# Fitting a minibinder to a homing endonuclease

A tryptophan lies on a helix of this target, near a phenylalanine and a proline. What should a binder place against those rings, and against the strands beside them? The target is a LAGLIDADG domain-containing homing endonuclease from Lentinula edodes, possibly just one domain of the protein.

Target sequence: MSFKSKLTNSEKNLLNLTPSAKSIIIGLILSDAWLQKRGSWNSRIGFKQSINNFPYLWNVYKELGYLCSSLPLAAKAITRGKIFYSVFLQTRQLACLNEIFNLFYLTISDKNGKSQVIKTVKQELFFYMDYIVLAHWIMGDGSKRAKGLVLCTDNFSLQEIVLLVNILIIKFDISPTIQREKNKFRIYINEKSLIKIKPFILPYFVDHFLYKIT

Starting binder, with 66 residues and two helices: DDDDDDDSDDDDDDKKFEKKLFDRFIDRTIKWLKKESKKDGGDSKEIKKLIKKLKKFRKNYKKFLK

Co-folded model of the target and the binder:
Amino acid sequence: MSFKSKLTNSEKNLLNLTPSAKSIIIGLILSDAWLQKRGSWNSRIGFKQSINNFPYLWNVYKELGYLCSSLPLAAKAITRGKIFYSVFLQTRQLACLNEIFNLFYLTISDKNGKSQVIKTVKQELFFYMDYIVLAHWIMGDGSKRAKGLVLCTDNFSLQEIVLLVNILIIKFDISPTIQREKNKFRIYINEKSLIKIKPFILPYFVDHFLYKIT
Amino acid sequence: DDDDDDDSDDDDDDKKFEKKLFDRFIDRTIKWLKKESKKDGGDSKEIKKLIKKLKKFRKNYKKFLK
Repeated sequence: MSFKSKLTNSEKNLLNLTPSAKSIIIGLILSDAWLQKRGSWNSRIGFKQSINNFPYLWNVYKELGYLCSSLPLAAKAITRGKIFYSVFLQTRQLACLNEIFNLFYLTISDKNGKSQVIKTVKQELFFYMDYIVLAHWIMGDGSKRAKGLVLCTDNFSLQEIVLLVNILIIKFDISPTIQREKNKFRIYINEKSLIKIKPFILPYFVDHFLYKIT
Repeated sequence: DDDDDDDSDDDDDDKKFEKKLFDRFIDRTIKWLKKESKKDGGDSKEIKKLIKKLKKFRKNYKKFLK
């Protein structure tokens, strides 16, 4: 587990996503991570957690650190007059991450010819969804509710949420539902479904978040 | 017959290096938090709580991380 601060473009182009790193990244982007791509530059992933969730960020860094040039860093943000203290990691700009960019982002043109990039959920996600993806999605955006759990999907359209639900049904043979909360929709995984997936996601869970699926 | 596995020895060296990086990250984060406590003045209680959590996490590394 060592890293080199600077890599040439040739060295960066030789880095590849391991199967587990790919699944982790996809689960993180479904939850709290973001992906950046500027013009012709390769893609970069950022991932941030409250310092209270330090064990989770470190666990992710152990798996993604080979893609990073440094240790994670601390930061603060001010939201509505309140200070939040966090830790974050960023990967290098890597060609191997462009596959993930293409999975989650569309480039569209407006009527003036300006390009913009929007995040979306695509049907191709079906082929990438596995229990590692699901584990990280739950650890990032999952909340215990009653005897089941809820996935926060506030950033997705209803059409995208329906697609995600269909993927979960087909891939994991479970029965998620869509719950309305004011003007937002969330995915609910009931107790029966949670019991069915639990033995398969447990190997990828950090102890810090086990309460979400107990 | 004591049969030492090279994977076992490599695993121990990797764990020691991982712990060293973890401690460096924890120490850097604690130092950063102490500086922020002086600047902000307003949230020193939260910073003290976070520093306690980080120190506990460092002390119990094997118990909290897989």

Every complex here is modelled and every binding outcome is predicted from those models, with nothing measured. Each trial alters the running best, and its swaps carry forward only if predicted binding improves.

## Trial 1: E18N

Binder Glu18, in the first helix, packs against target Lys62 and forms a salt bridge with it. Does E18N weaken binding? No, predicted binding looks unaffected. The shorter, neutral asparagine only grazes target Trp58 and Lys62, so the salt bridge seems to contribute little.

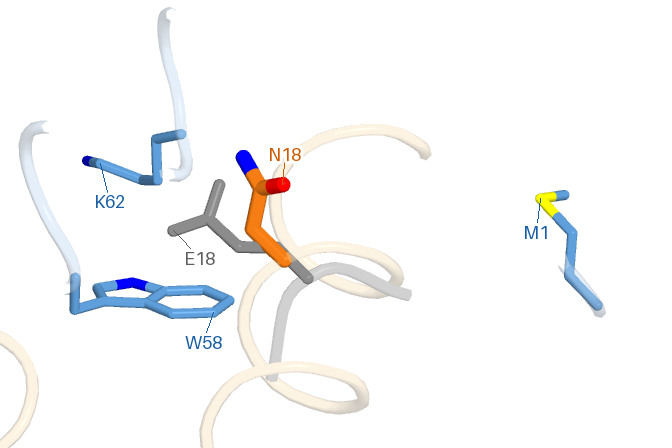
E18N near target Met1, Trp58 and Lys62, with the old side chain gray, the new one orange and target residues blue. The close-ups each come from a single predicted structure, whose polar contacts are dashed; the text goes by what most predictions agree on, which may be fewer bonds.

## Trial 2: F17Y

Next door, binder Phe17 rests on target Met1 and Ser2. What affinity change should we expect from F17Y? None to speak of. Tyrosine merely brushes Met1, suggesting that little depends on this contact with the target's chain end.

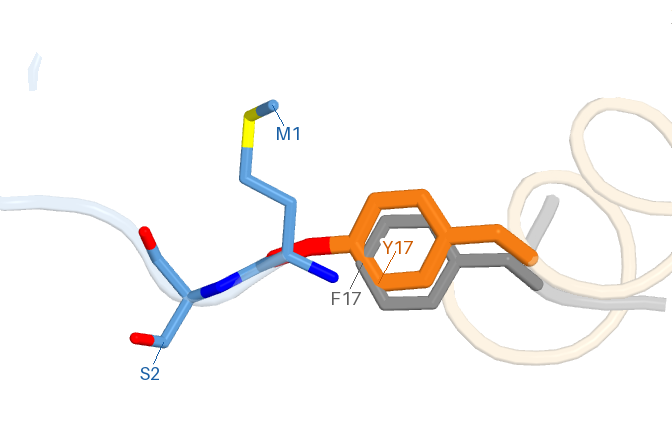
F17Y beside target Met1 and Ser2.

## Trial 3: E18A/L21M/F57I/Y61F

Binder Glu18 pairs with target Lys62, and Leu21 leans on target Leu71. Binder Phe57, in the second helix, covers target Phe54 and Pro55, while the loop residue Tyr61 skims target Trp58 and Lys62. Would you keep E18A/L21M/F57I/Y61F or drop it?

Drop it; predicted binding suffers. Met21 and Ile57 retain their partners, Ala18 loses the salt bridge, and Phe61 has no lasting contact. Losing the ring at 57 could matter, but the four swaps cannot be separated.

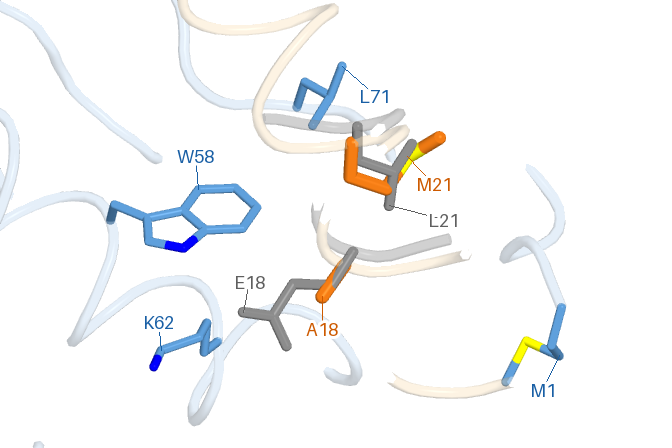
L21M and E18A with target Met1, Trp58, Lys62 and Leu71.

## Trial 4: T29P

Binder Thr29, within the first helix, lightly touches target Ile51, Phe54, Ala74 and Val87. Would ordering T29P give us a better binder? No, the prediction is a worse one.

Proline packs on target Pro72 and Val87, but other contacts shift: binder Leu21 trades target Leu71 for Trp58, and binder Phe25 loses Val87. Proline cannot donate a backbone hydrogen bond, so it probably distorts the helix.

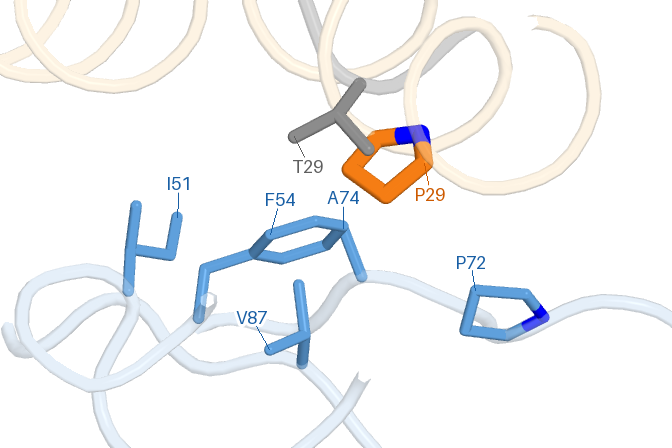
T29P among target Ile51, Phe54, Pro72, Ala74 and Val87.

## Trial 5: F57W

Binder Phe57 lies against target Phe54 and Pro55. With F57W, would the binder hold on more firmly? Yes, more firmly in the model, and this becomes the running best.

Tryptophan keeps both partners and also reaches target Asn52. Aromatic faces pack well against proline and phenylalanine, and the broader indole likely covers more of this patch.

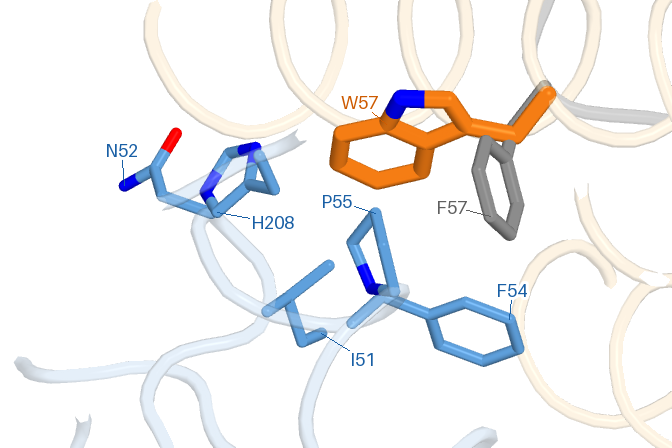
F57W with target Ile51, Asn52, Phe54, Pro55 and His208.

## Trial 6: F25Y

Binder Phe25, in the first helix, nestles among target Phe54, Leu57, Trp58, Pro72 and Val87. If F25Y goes in, is the complex more or less stable? Less stable, by prediction.

Tyrosine has the same neighbours, so the contacts alone don't explain the loss. Plausibly its hydroxyl gives up water on entering this hydrophobic pocket and finds no replacement partner.

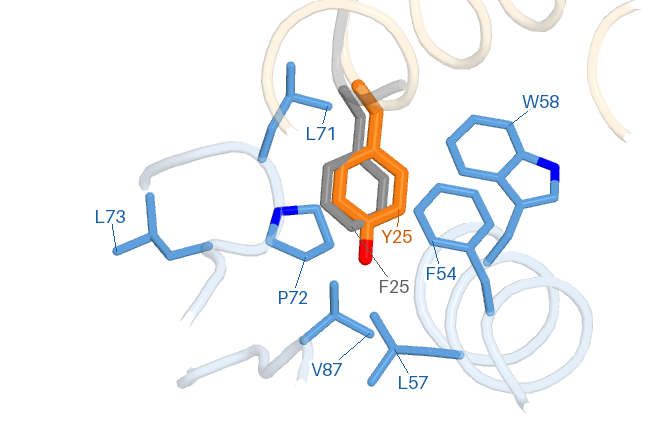
F25Y amid target Phe54, Leu57, Trp58, Leu71, Pro72, Leu73 and Val87.

## Trial 7: F25W/G42L/D43G/L54Q

Binder Phe25 occupies that pocket. In the second helix, Gly42 grazes target Ile83 and Tyr85, Asp43 grazes Tyr85, and Leu54 packs on target Ile51 and Phe54. Does F25W/G42L/D43G/L54Q weaken binding? Yes, the predicted loss is large.

Trp25 adds target Leu71 and a hydrogen bond to Pro72's backbone, but Gln54 loses Ile51 and the Glu18 salt bridge disappears. Leu42 and Gly43 make only glancing contact. A crowded pocket, a polar glutamine on hydrophobic surface or a loosened helix could each contribute.

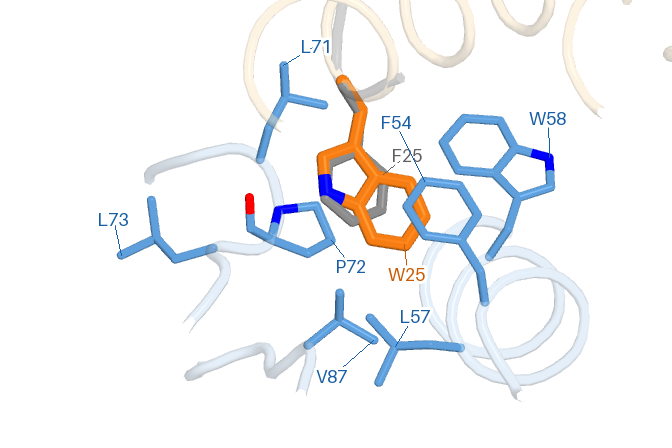
F25W with target Phe54, Leu57, Trp58, Leu71, Pro72, Leu73 and Val87.

## Trial 8: F22P/K53V/Y61H/F64N

Binder Phe22, in the first helix, spans target Phe54 and Trp58, and Lys53 hydrogen-bonds to target Asn52. In the binder's tail, Tyr61 brushes Trp58, while Phe64 rests on target Pro55 and hydrogen-bonds through the backbone to target Lys62. What is the expected affinity change for F22P/K53V/Y61H/F64N? A large decrease.

Pro22 retains only Trp58, Val53 cannot make the hydrogen bond, and His61 and Asn64 disengage. Binder Trp57 also loses Asn52. Another helical proline is a reasonable suspect, though it is not tested alone.

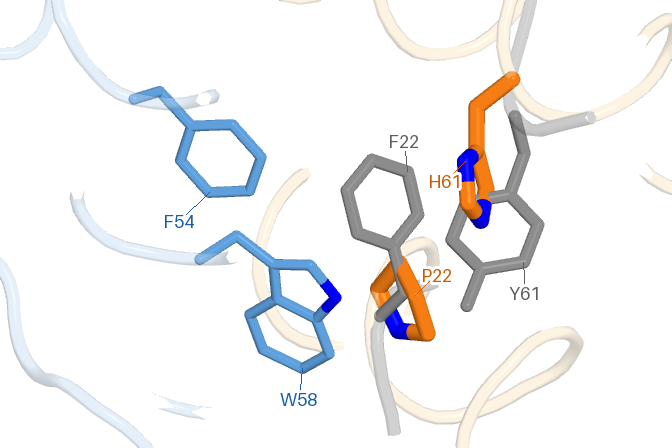
F22P and Y61H near target Phe54 and Trp58.

## Trial 9: T29S/D43E/K62V/F64E

Binder Thr29 skims the hydrophobic surface around target Phe54, Asp43 skims target Tyr85, and Phe64 contacts target Pro55 and Lys62. The binder's own Lys62 has no steady partner. Should we keep T29S/D43E/K62V/F64E? No, computed binding suffers.

Ser29 grazes only target Phe54 and Ala74, Glu64 just brushes Pro55, and Glu43 and Val62 hold no contact. Thinner packing may be responsible, but no single swap can be blamed.

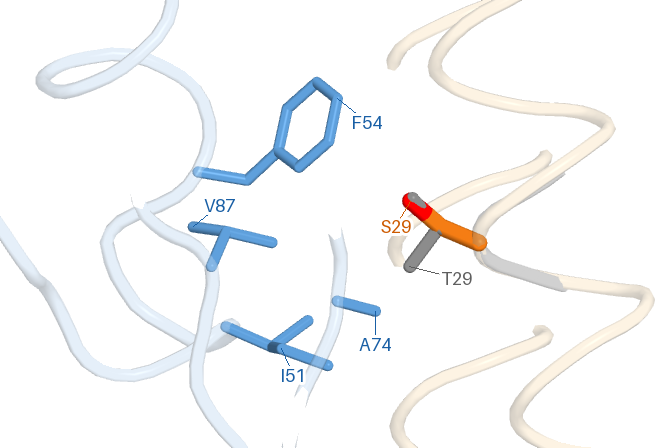
T29S with target Ile51, Phe54, Ala74 and Val87.

## Trial 10: D40N

Binder Asp40, in the loop between the helices, has no stable target contact in the running best. Would D40N buy us a better binder? No, an equivalent one is predicted. Asparagine also finds no partner, which probably explains why removing the charge matters so little.

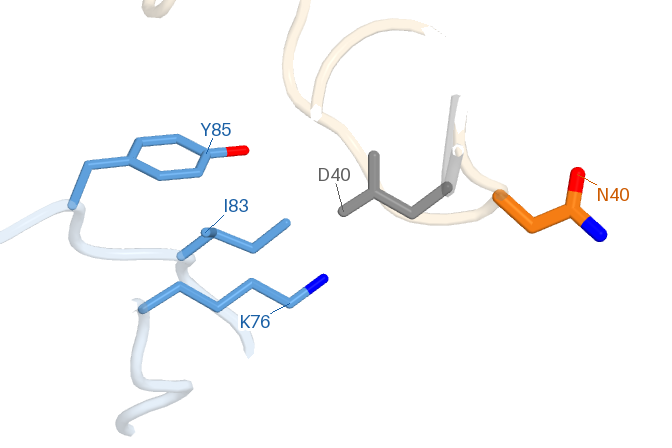
D40N near target Lys76, Ile83 and Tyr85.

## Trial 11: W32F/S37A/E46R/K49R

Binder Trp32 lies across target strand residues Ala74, Ala75, Lys76 and Tyr85. Binder Glu46, in the second helix, also packs on Tyr85, while Ser37 and Lys49 have no steady contacts. Would W32F/S37A/E46R/K49R tighten the grip? No, the modelled hold is about as firm as before.

Phe32 loses Tyr85, Arg46 adds a hydrogen bond to target Ile83's backbone, and Ala37 and Arg49 remain unengaged. Binder Thr29 settles onto target Phe54 and Ala74, but binder Lys39 nears the similarly charged target Lys76. These effects may cancel, or all be small.

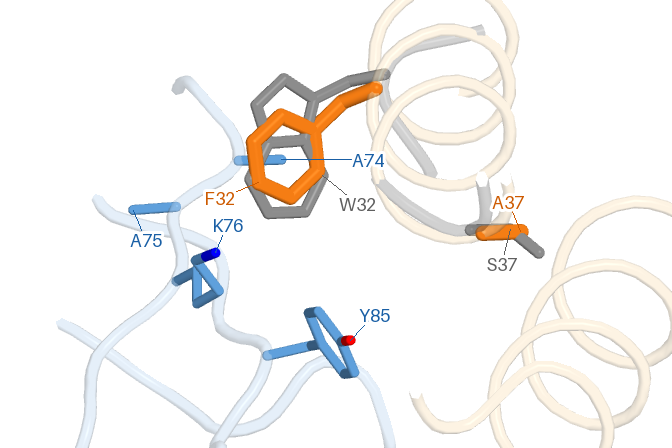
W32F and S37A with target Ala74, Ala75, Lys76 and Tyr85.

## Trial 12: E46R

Binder Glu46 sits against target Tyr85. With E46R alone, is the complex more or less stable? About equally stable, the model says. Arginine again keeps Tyr85 and bonds to Ile83's backbone. The new bond may only repay the cost of shedding water and restraining a flexible side chain.

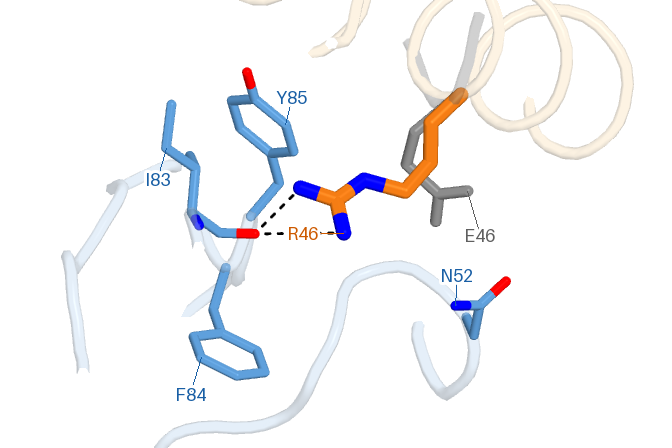
E46R beside target Asn52, Ile83, Phe84 and Tyr85.

## Trial 13: F64L

Binder Phe64 packs on target Pro55 and makes a backbone hydrogen bond with target Lys62. Does F64L weaken binding? No, the prediction hardly moves. Leucine keeps Pro55 and, although the hydrogen bond goes, binder Leu65 now meets target Lys62. The tail seems able to rearrange cheaply.

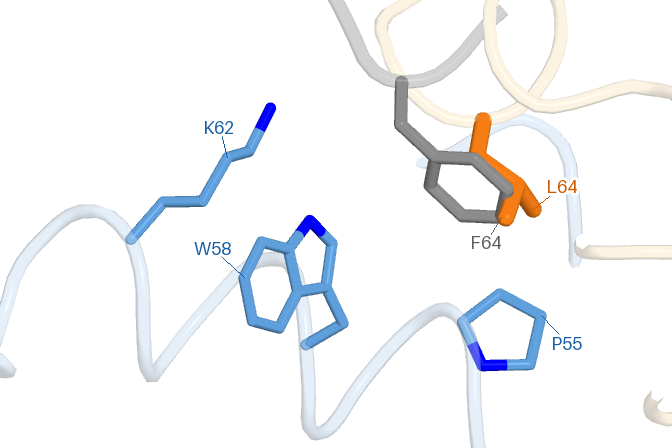
F64L with target Pro55, Trp58 and Lys62.

## Trial 14: F22L

Binder Phe22 touches both target Phe54 and Trp58. How is affinity expected to change with F22L? Hardly at all.

Leucine retains only Trp58. Elsewhere, binder Arg28 hydrogen-bonds to target Pro72's backbone and binder Tyr61 to target Lys62. These bonds may compensate, or the ring may simply be dispensable.

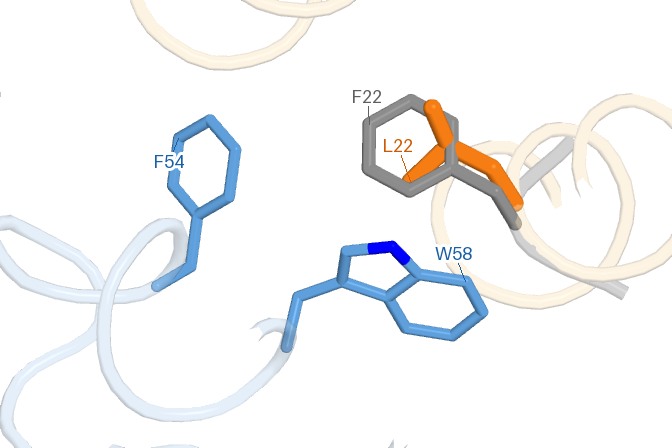
F22L against target Phe54 and Trp58.

## Trial 15: F64E

Return to binder Phe64, with its contacts to target Pro55 and Lys62. Would you keep F64E on its own? Either way; predicted binding doesn't shift, so the running best stands.

Glutamate holds no target contact, suggesting that this position contributes little. The loss in trial 9 therefore probably involves the other swaps.

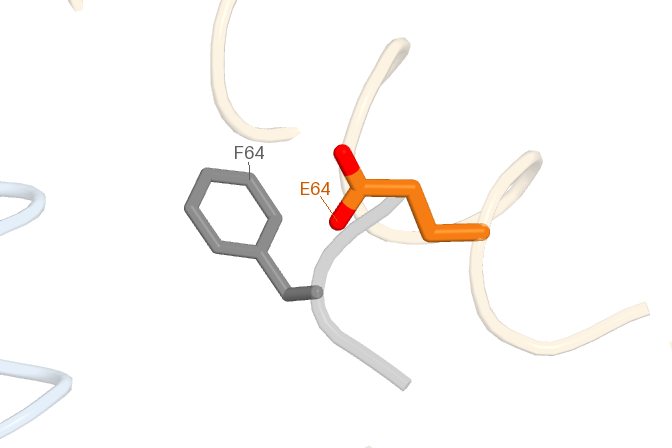
F64E, with the old binder laid onto the new pose and no target residue near enough to draw.

## Trial 16: F22I/F25N/D40T/I47L

Binder Phe22 covers target Phe54 and Trp58, Phe25 fills the hydrophobic pocket, Asp40 is unengaged, and Ile47 packs on target Tyr85. Would ordering F22I/F25N/D40T/I47L get us a better binder? No, a far worse one by prediction.

Asn25 gains target Leu71 and a hydrogen bond to Pro72's backbone but loses Leu57 and Val87. Ile22 keeps only Trp58, and Thr40 reaches target Ile83. Binder Leu47, Glu46 and Leu50 all lose Tyr85, and Trp57 loses target Asn52. An underfilled pocket and a displaced second helix are plausible causes, with their shares unknown.

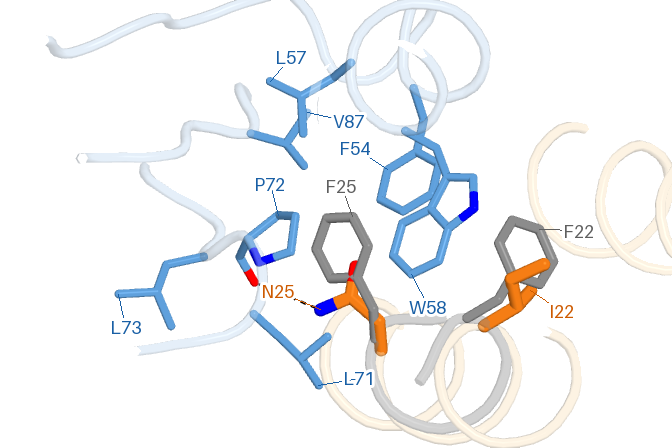
F25N and F22I with target Phe54, Leu57, Trp58, Leu71, Pro72, Leu73 and Val87.

## Trial 17: F22Y/I26S/G41P/E46R

Binder Phe22 rests on target Phe54 and Trp58, Ile26 on Phe54, and Glu46 on target Tyr85. Gly41, at the start of the second helix, has no steady contact. With F22Y/I26S/G41P/E46R, would the binder hold more firmly? Yes, it is predicted to, and it becomes the running best.

Tyr22 keeps both partners, Ser26 only grazes Phe54, and Arg46 bonds to Ile83's backbone. Binder Phe25 gains target Leu71, Thr29 packs on Phe54, and Asp43 hydrogen-bonds to Tyr85. Pro41 makes no target contact but may steady the helix start, where proline fits comfortably. E46R alone was neutral, so the gain likely needs other members of this group.

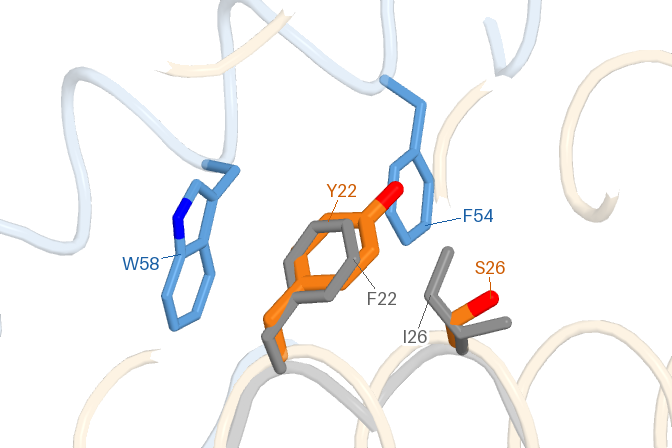
F22Y and I26S beside target Phe54 and Trp58.

## What does this target want?

The best design overall carries F22Y/I26S/G41P/E46R/F57W. It is predicted to bind better than the start, with a confidently modelled interface.

Final sequence: DDDDDDDSDDDDDDKKFEKKLYDRFSDRTIKWLKKESKKDPGDSKRIKKLIKKLKKWRKNYKKFLK

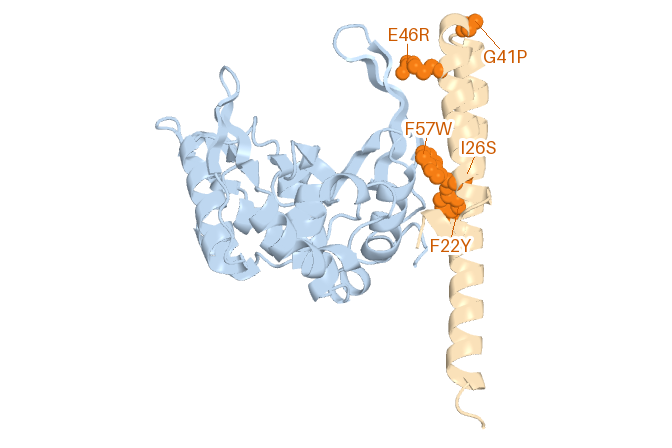
The whole final complex, with the target pale blue, the binder pale orange and side chains that differ from the start as orange spheres.

The predictions favor a hydrophobic centre built around target Phe54 and Trp58. Binder position 25 does best with phenylalanine, and every alternative tried, alone or in company, fares worse. Position 57 favors tryptophan across target Asn52, Phe54 and Pro55, the only swap to improve predicted binding by itself. Position 22 accepts phenylalanine or leucine, and carries tyrosine in the best design.

On the strands, the best model surrounds target Tyr85 with binder Trp32, Leu33, Ile47 and Leu50, plus the polar Asp43 and Arg46. Binder Leu54 covers target Ile51 and Phe54. These positions are less directly tested, but the models support keeping their packing, along with threonine at 29. Binder positions 17, 18, 40 and 64 tolerate the single swaps tried.

The predictions argue against proline within the first helix, polar groups in the pocket at 25, and counting on an extra hydrogen bond to raise affinity by itself.